# Substitutions in a minibinder against a Tumebacillus avium protein

The target is the PrcB C-terminal domain-containing protein from Tumebacillus avium.

Target sequence: MFGDSRGMKVVRRKRFLIVVFLLCATTVSGCSNQGEQVPFEILLNGVDRAVWFQDTADPGALYVPLASKEDLASYVTGIEERQKETPFPPAELKQIEFDQEVGVYLTQGHKGFQEYWVEVERIEKQGQQVSVLANVTQPKGAAADMSSYRVTLLKLKKSDLPHGNVKFVFYDQDGKVLAEKSVTL

Starting binder: MTAEQRYHRSTKELVARLRAAGEEPGGETARRLLNRPVEEYSDSEFVDFLELRAEARRQARELAAQ

Modelled complex:
């Protein structure tokens, strides 16, 4: 069906999302692997309290899968090389068991006095690709009373994902590719 | 050498330098983690180790700015 999903979010951001999500999961889940939805659990959607605005350089946007301790180390290395900052990792990463699970980490980085965040609308798999479809909030002009480094952290079960070399592609609400990264599952 | 092995070695060196300067990054957690090979860390222990590294690097920057 139509790829532009912004109109679907008329809901006041509460109970309706849960009902719609459940109905989609139960009715469409045939044995087909074409554009199949992937269930996920939200571990963090908020401010990473280890990073405080105004006193730290912006580590920048980051959209990555985390499938191993090596992936975690590479994530930290990338920040340390780009920004010379070393933010604390979110404690919620401890809820991921990499033998059986994959983390998905999304941030727009440290934004001045304006609030930014990323919501994941859905995750789909097809062949050896996993597509993370996000809604990226843009500032509305008014100065925020505070600024933050906002993070979305999810986990997925490896049993719900393709095996082998898997390409994660992150999209915004307009279908633009934000990032892509492959991991071995 | 893996990325986690590089991190382990560089963090051990950094903590040793900070301790010689009178700092104590990570405290007892640092002592417990750094005395074990990184290959033996659980996933949760590895996250604790990354927190230790972040604190050690912050302390080193503060010390160098003095």

All structures and binding outcomes here are computed predictions, not measurements.

## 1. V47Y

V47Y is predicted to diminish binding relative to the starting design, which remains the incumbent (the best design so far). Valine, on binder helix 3, nestles against target P89, L93 and K94. Tyrosine keeps L93 and K94 but loses P89, while binder D43 and S44 stop resting against target F98 and K94. The larger ring may crowd this end of the helix.

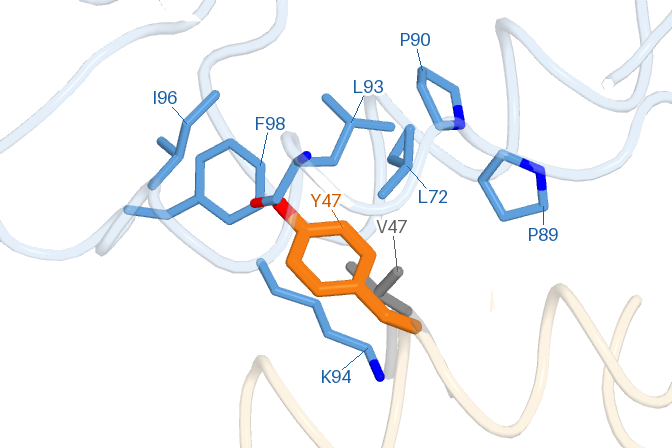
V47Y near target P89, L93 and K94, with the old side chain gray, the new one orange and target residues blue. Dashes in these pictures mark polar contacts in a single prediction; the text goes by what most predictions agree on, which may be fewer bonds.

## 2. E4D/E51D/R61K

Predicted affinity falls sharply with E4D/E51D/R61K. In the incumbent, E4 on helix 1 lies near the like-charged target E70, E51 leans on target F88 and P89, and R61 forms a salt bridge with target E85. Each substitution preserves charge but shortens reach. The mutant cannot be placed reliably on the target, so the cause is unresolved.

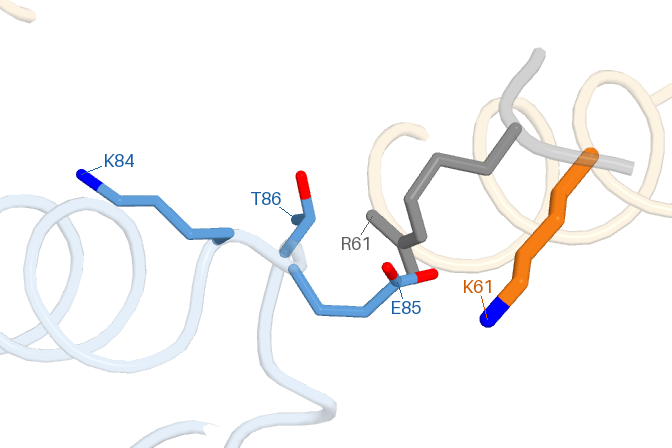
R61K beside target K84, E85 and T86.

## 3. V47A/E55Q

V47A/E55Q is predicted to diminish binding greatly, and no dependable complex emerges. Binder E55 only grazes target F88, whereas alanine at 47 removes the methyl groups that fill the space by target P89, L93 and K94. That loss is a plausible cause, though the pair does not isolate it.

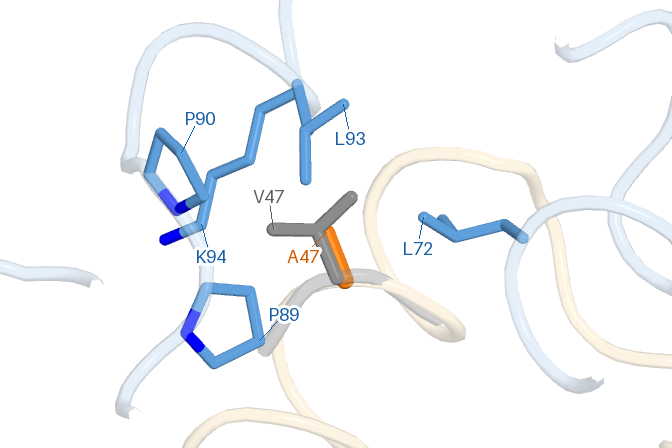
V47A near target L72, P89, L93 and K94.

## 4. T2S/A54I/E55R

With T2S/A54I/E55R, predicted affinity rises greatly, and this mutant becomes the incumbent. Position 2 makes no lasting contact before or after. On helix 3, I54 retains alanine's contacts with target T86 and F88 and adds P89, while R55 lies against the F88 ring that glutamate only brushed.

Binder R58 also settles against target F88 and hydrogen-bonds to the T86 backbone, and binder F46 gains target A73. In exchange, binder E51 loses P89 and R57 loses its hydrogen bond to T86. Better coverage of this largely nonpolar loop probably helps, but no single substitution can take the credit.

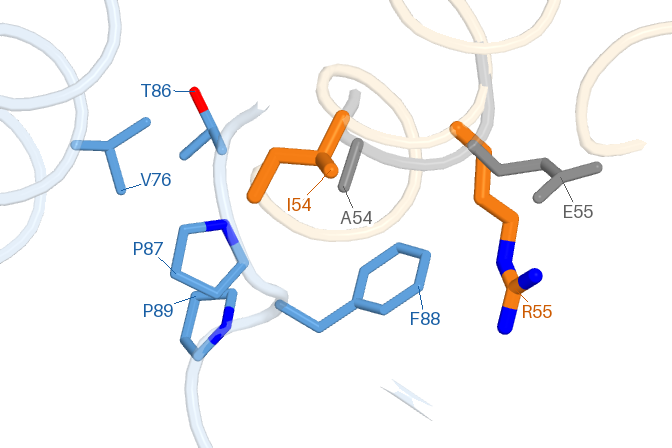
A54I and E55R beside target T86, P87, F88 and P89.

## 5. E4Q/L50V/I54L

E4Q/L50V/I54L brings a steep fall in predicted affinity. In the incumbent, E4 touches target K69, L50 sits among target L72, V76 and P89, and I54 covers the F88 loop. The mutant shifts position, and none of the new residues holds a contact. Shortening L50 and moving the branch point at 54 may spoil the hydrophobic fit.

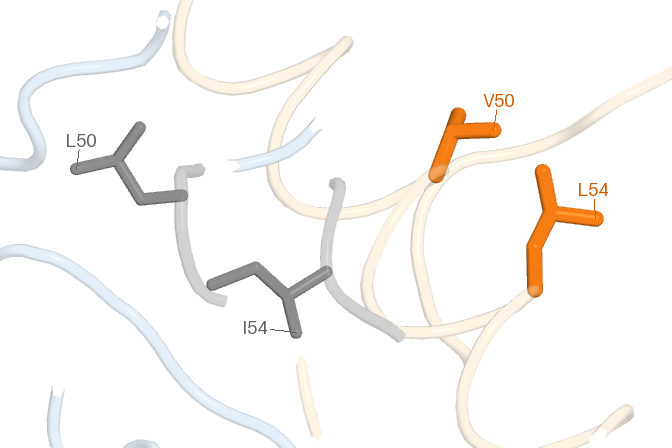
I54L and L50V, with the old binder overlaid on the new pose and no target residue near enough to draw.

## 6. S44F/L50P/E51K

S44F/L50P/E51K is predicted to diminish binding severely, leaving no trustworthy model of the complex. It puts a bulky ring where serine meets target K94, reverses a charge beside target F88, and replaces a central leucine with proline. Lacking a backbone NH, proline could distort helix 3, although the other substitutions may contribute.

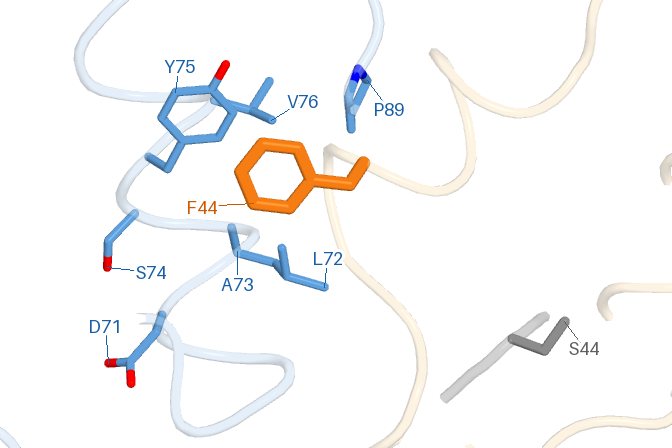
S44F, overlaid on the earlier pose, near target L72, A73 and V76.

## 7. Y41W/I54L

Predicted affinity drops far below the incumbent's for Y41W/I54L, and the binder's placement becomes uncertain. Y41, in the loop before helix 3, hydrogen-bonds to target K69 through its backbone, which tryptophan could in principle also do. I54L has now appeared in two much poorer mutants, hinting that shape matters against target T86, F88 and P89, but it is never tested alone.

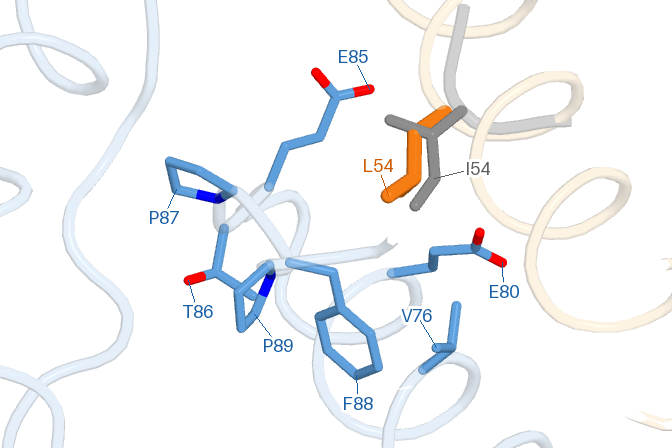
I54L beside target T86, F88 and P89.

## 8. D48R/L50F/R58I

D48R/L50F/R58I is predicted to diminish binding heavily, with no reliable docking arrangement. Binder D48 normally pairs with target K94, so arginine sets positive against positive. Isoleucine cannot reproduce R58's salt bridge to target D55 or its hydrogen bond to the target T86 backbone, and phenylalanine may overfill L50's site. Any of these could be responsible.

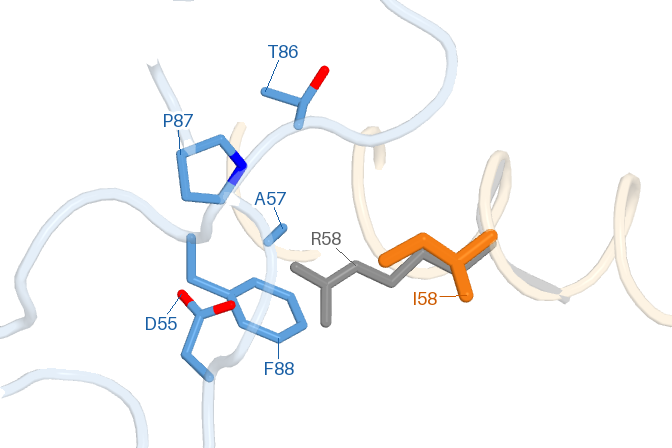
R58I, overlaid on the earlier pose, near target D55, T86 and F88.

## 9. E4A

E4A leaves predicted affinity essentially unchanged and is not kept. Glutamate's contact with target K69 gives way to a hydrogen bond from the alanine backbone to target E70, while binder D43 comes close to the like-charged target E97. The glutamate side chain appears dispensable.

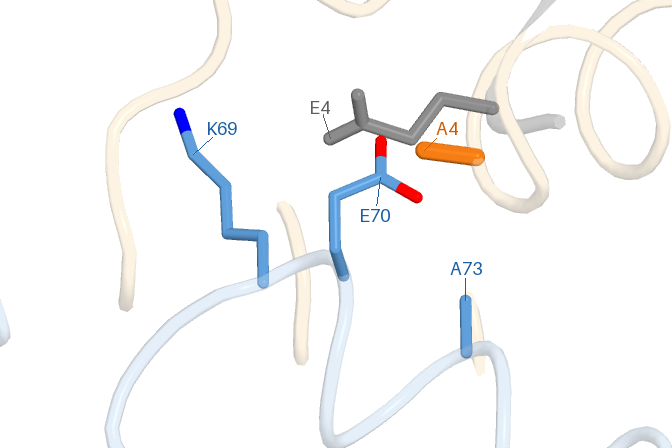
E4A near target K69, E70 and A73.

## 10. E4P/R53Y/R57V

For E4P/R53Y/R57V, predicted affinity falls a long way. Binder R53 and R57 both form salt bridges with target E80. In the mutant, Y53 rests on target V76, V57 only skims E80, and P4 has no lasting contact. Binder Y7 also loses target V76 and E80.

New contacts from binder G26, G27 and V38 to target E80, T77 and K69, respectively, do not compensate. Stripping E80 of its positive partners is a likely cost.

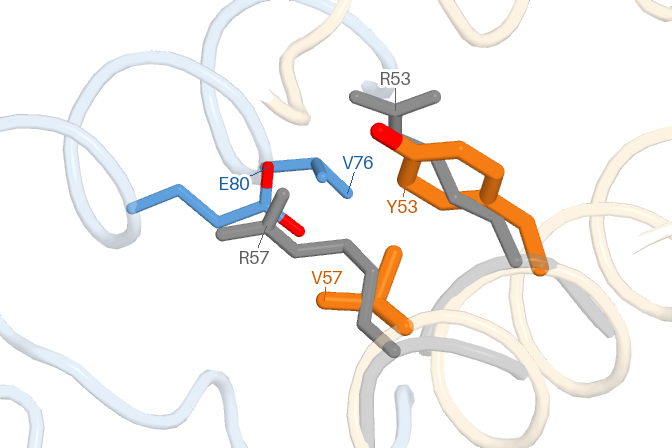
R57V and R53Y beside target V76 and E80.

## 11. L50F/E51D/I54M

L50F/E51D/I54M is predicted to diminish binding drastically, and no credible bound arrangement is found. It enlarges the residue facing target L72 and V76, shortens one touching F88, and puts a flexible, unbranched chain against T86, F88 and P89. The result suggests a shape-sensitive patch without revealing which substitution matters.

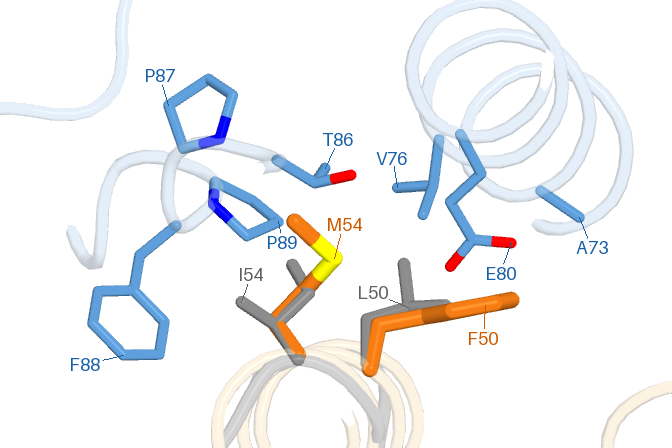
I54M and L50F, overlaid on the earlier pose, near target V76, F88 and P89.

## 12. Y7L

Y7L is predicted to boost binding and is carried forward as the new incumbent. Tyrosine on helix 1 lies against target V76 and T77 and hydrogen-bonds to T77 and E80. Leucine gives up those hydrogen bonds and settles against target A73.

This single substitution shows that hydrogen bonds need not make a design better. A smaller nonpolar side chain may simply fit this face of the target helix more comfortably.

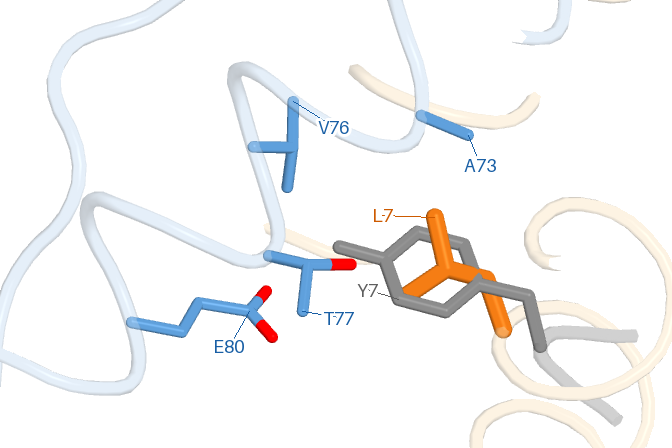
Y7L near target A73, V76, T77 and E80.

## 13. V47Y/R58N

Predicted affinity falls with V47Y/R58N. This time Y47 extends beyond target L93 and K94 to P89, P90 and A91, hydrogen-bonding to the P89 and A91 backbones. Yet binder S44 again loses target K94, and N58 merely grazes target E85, giving up arginine's hold on target D55, T86 and F88. Since V47Y also fares worse alone, R58N need not explain the whole decline.

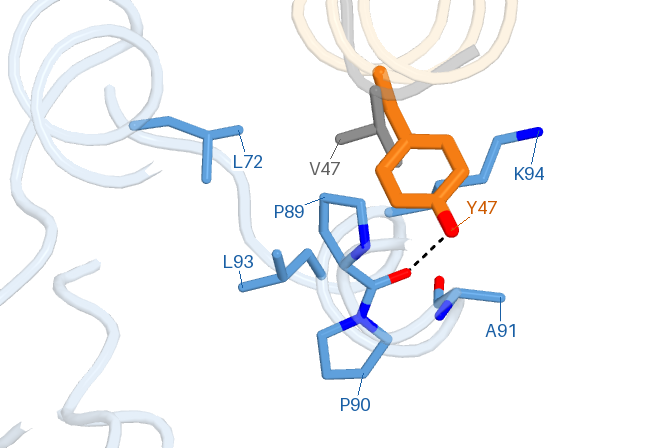
V47Y near target P89, P90, A91, L93 and K94.

## 14. A3G/Y41E/F46I

A3G/Y41E/F46I is predicted to diminish binding substantially, and its position on the target is unresolved. Binder A3 only brushes target A73, and Y41 meets target K69 through its backbone, but F46 spreads across target K69, L72 and A73. Isoleucine may cover that surface poorly, while the other substitutions could unsettle the binder's own structure.

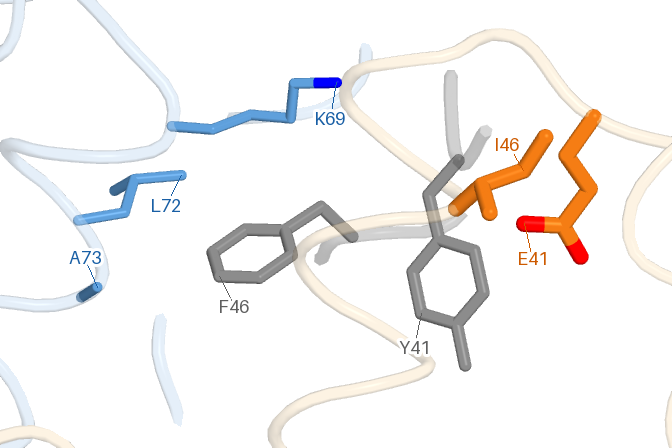
F46I and Y41E, overlaid on the earlier pose, near target K69, L72 and A73.

## 15. E4A/G27D

Predicted affinity rises with E4A/G27D, making it the incumbent. E4 had been touching target K69 and the like-charged E70. Alanine removes that charge and forms a backbone hydrogen bond to E70, and neighboring binder A3 gains one too while settling against target A73.

Loop position 27 has no persistent target contact either way. E4A alone made no clear difference before Y7L, so the gain could reflect the new background, an indirect effect of D27, or both.

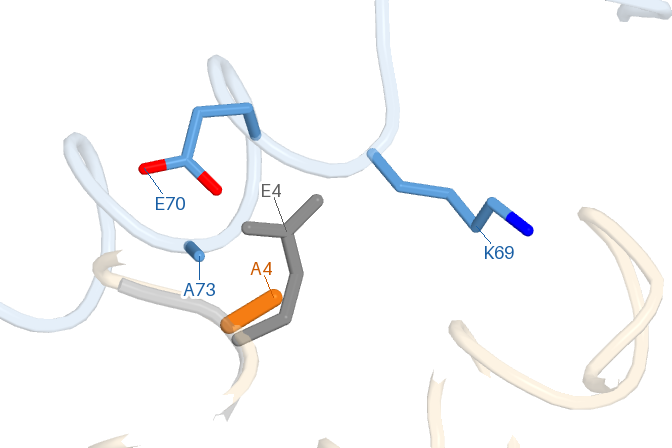
E4A beside target K69, E70 and A73.

## 16. A4G/S10R/R53Y

A4G/S10R/R53Y is predicted to diminish binding. R10 makes a salt bridge to target E80 where serine had no regular contact, but Y53 trades arginine's salt bridge for a hydrogen bond to E80 and contact with target V76. G4 loses the backbone hydrogen bond to target E70. Binder I54 and R61 also lose close contact with target P89 and E85, respectively. The new ion pair apparently cannot offset these losses.

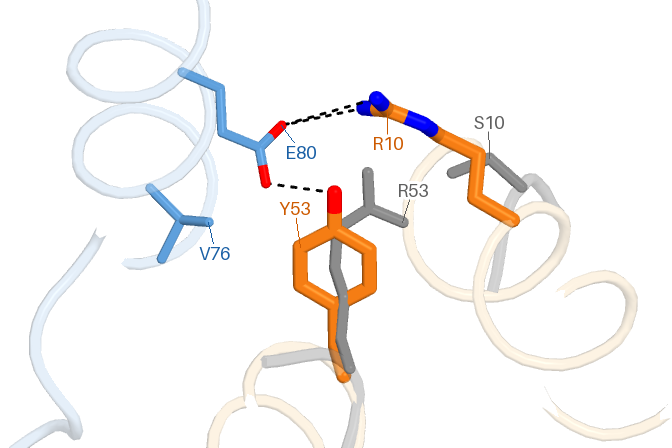
R53Y and S10R beside target V76 and E80.

## What the predictions favor

The best design is mutant 15, which carries T2S/E4A/Y7L/G27D/A54I/E55R. Its modelled interface is confident, and its predicted affinity is far above the starting design's.

Final binder: MSAAQRLHRSTKELVARLRAAGEEPGDETARRLLNRPVEEYSDSEFVDFLELRIRARRQARELAAQ

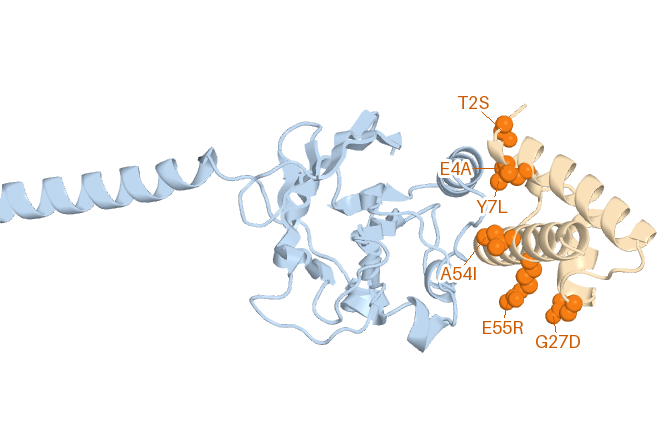
The final complex, with the target pale blue, the binder pale orange and side chains that differ from the start as orange spheres.

The predictions favor a closely fitted hydrophobic face on binder helix 3: aromatic F46 against target K69, L72 and A73, compact V47 against L93 and K94, leucine at 50 against L72 and V76, and β-branched I54 against T86, F88 and P89. The long side chains of binder E51, R55 and R58 further cover target F88.

Around that face, they favor complementary charges: binder D48 for target K94, R53 and R57 for target E80, R58 for target D55 and E85, and R61 for E85. On helix 1, they favor leucine over tyrosine at 7 and accept alanine at 4, with the backbone of residues 3 and 4 meeting target E70.

They argue against tyrosine at 47, reshaping L50 or I54, proline within helix 3, and giving up the interface arginines. Only the preferences for L7 and V47 over tyrosine are isolated by single substitutions, so the others are less certain.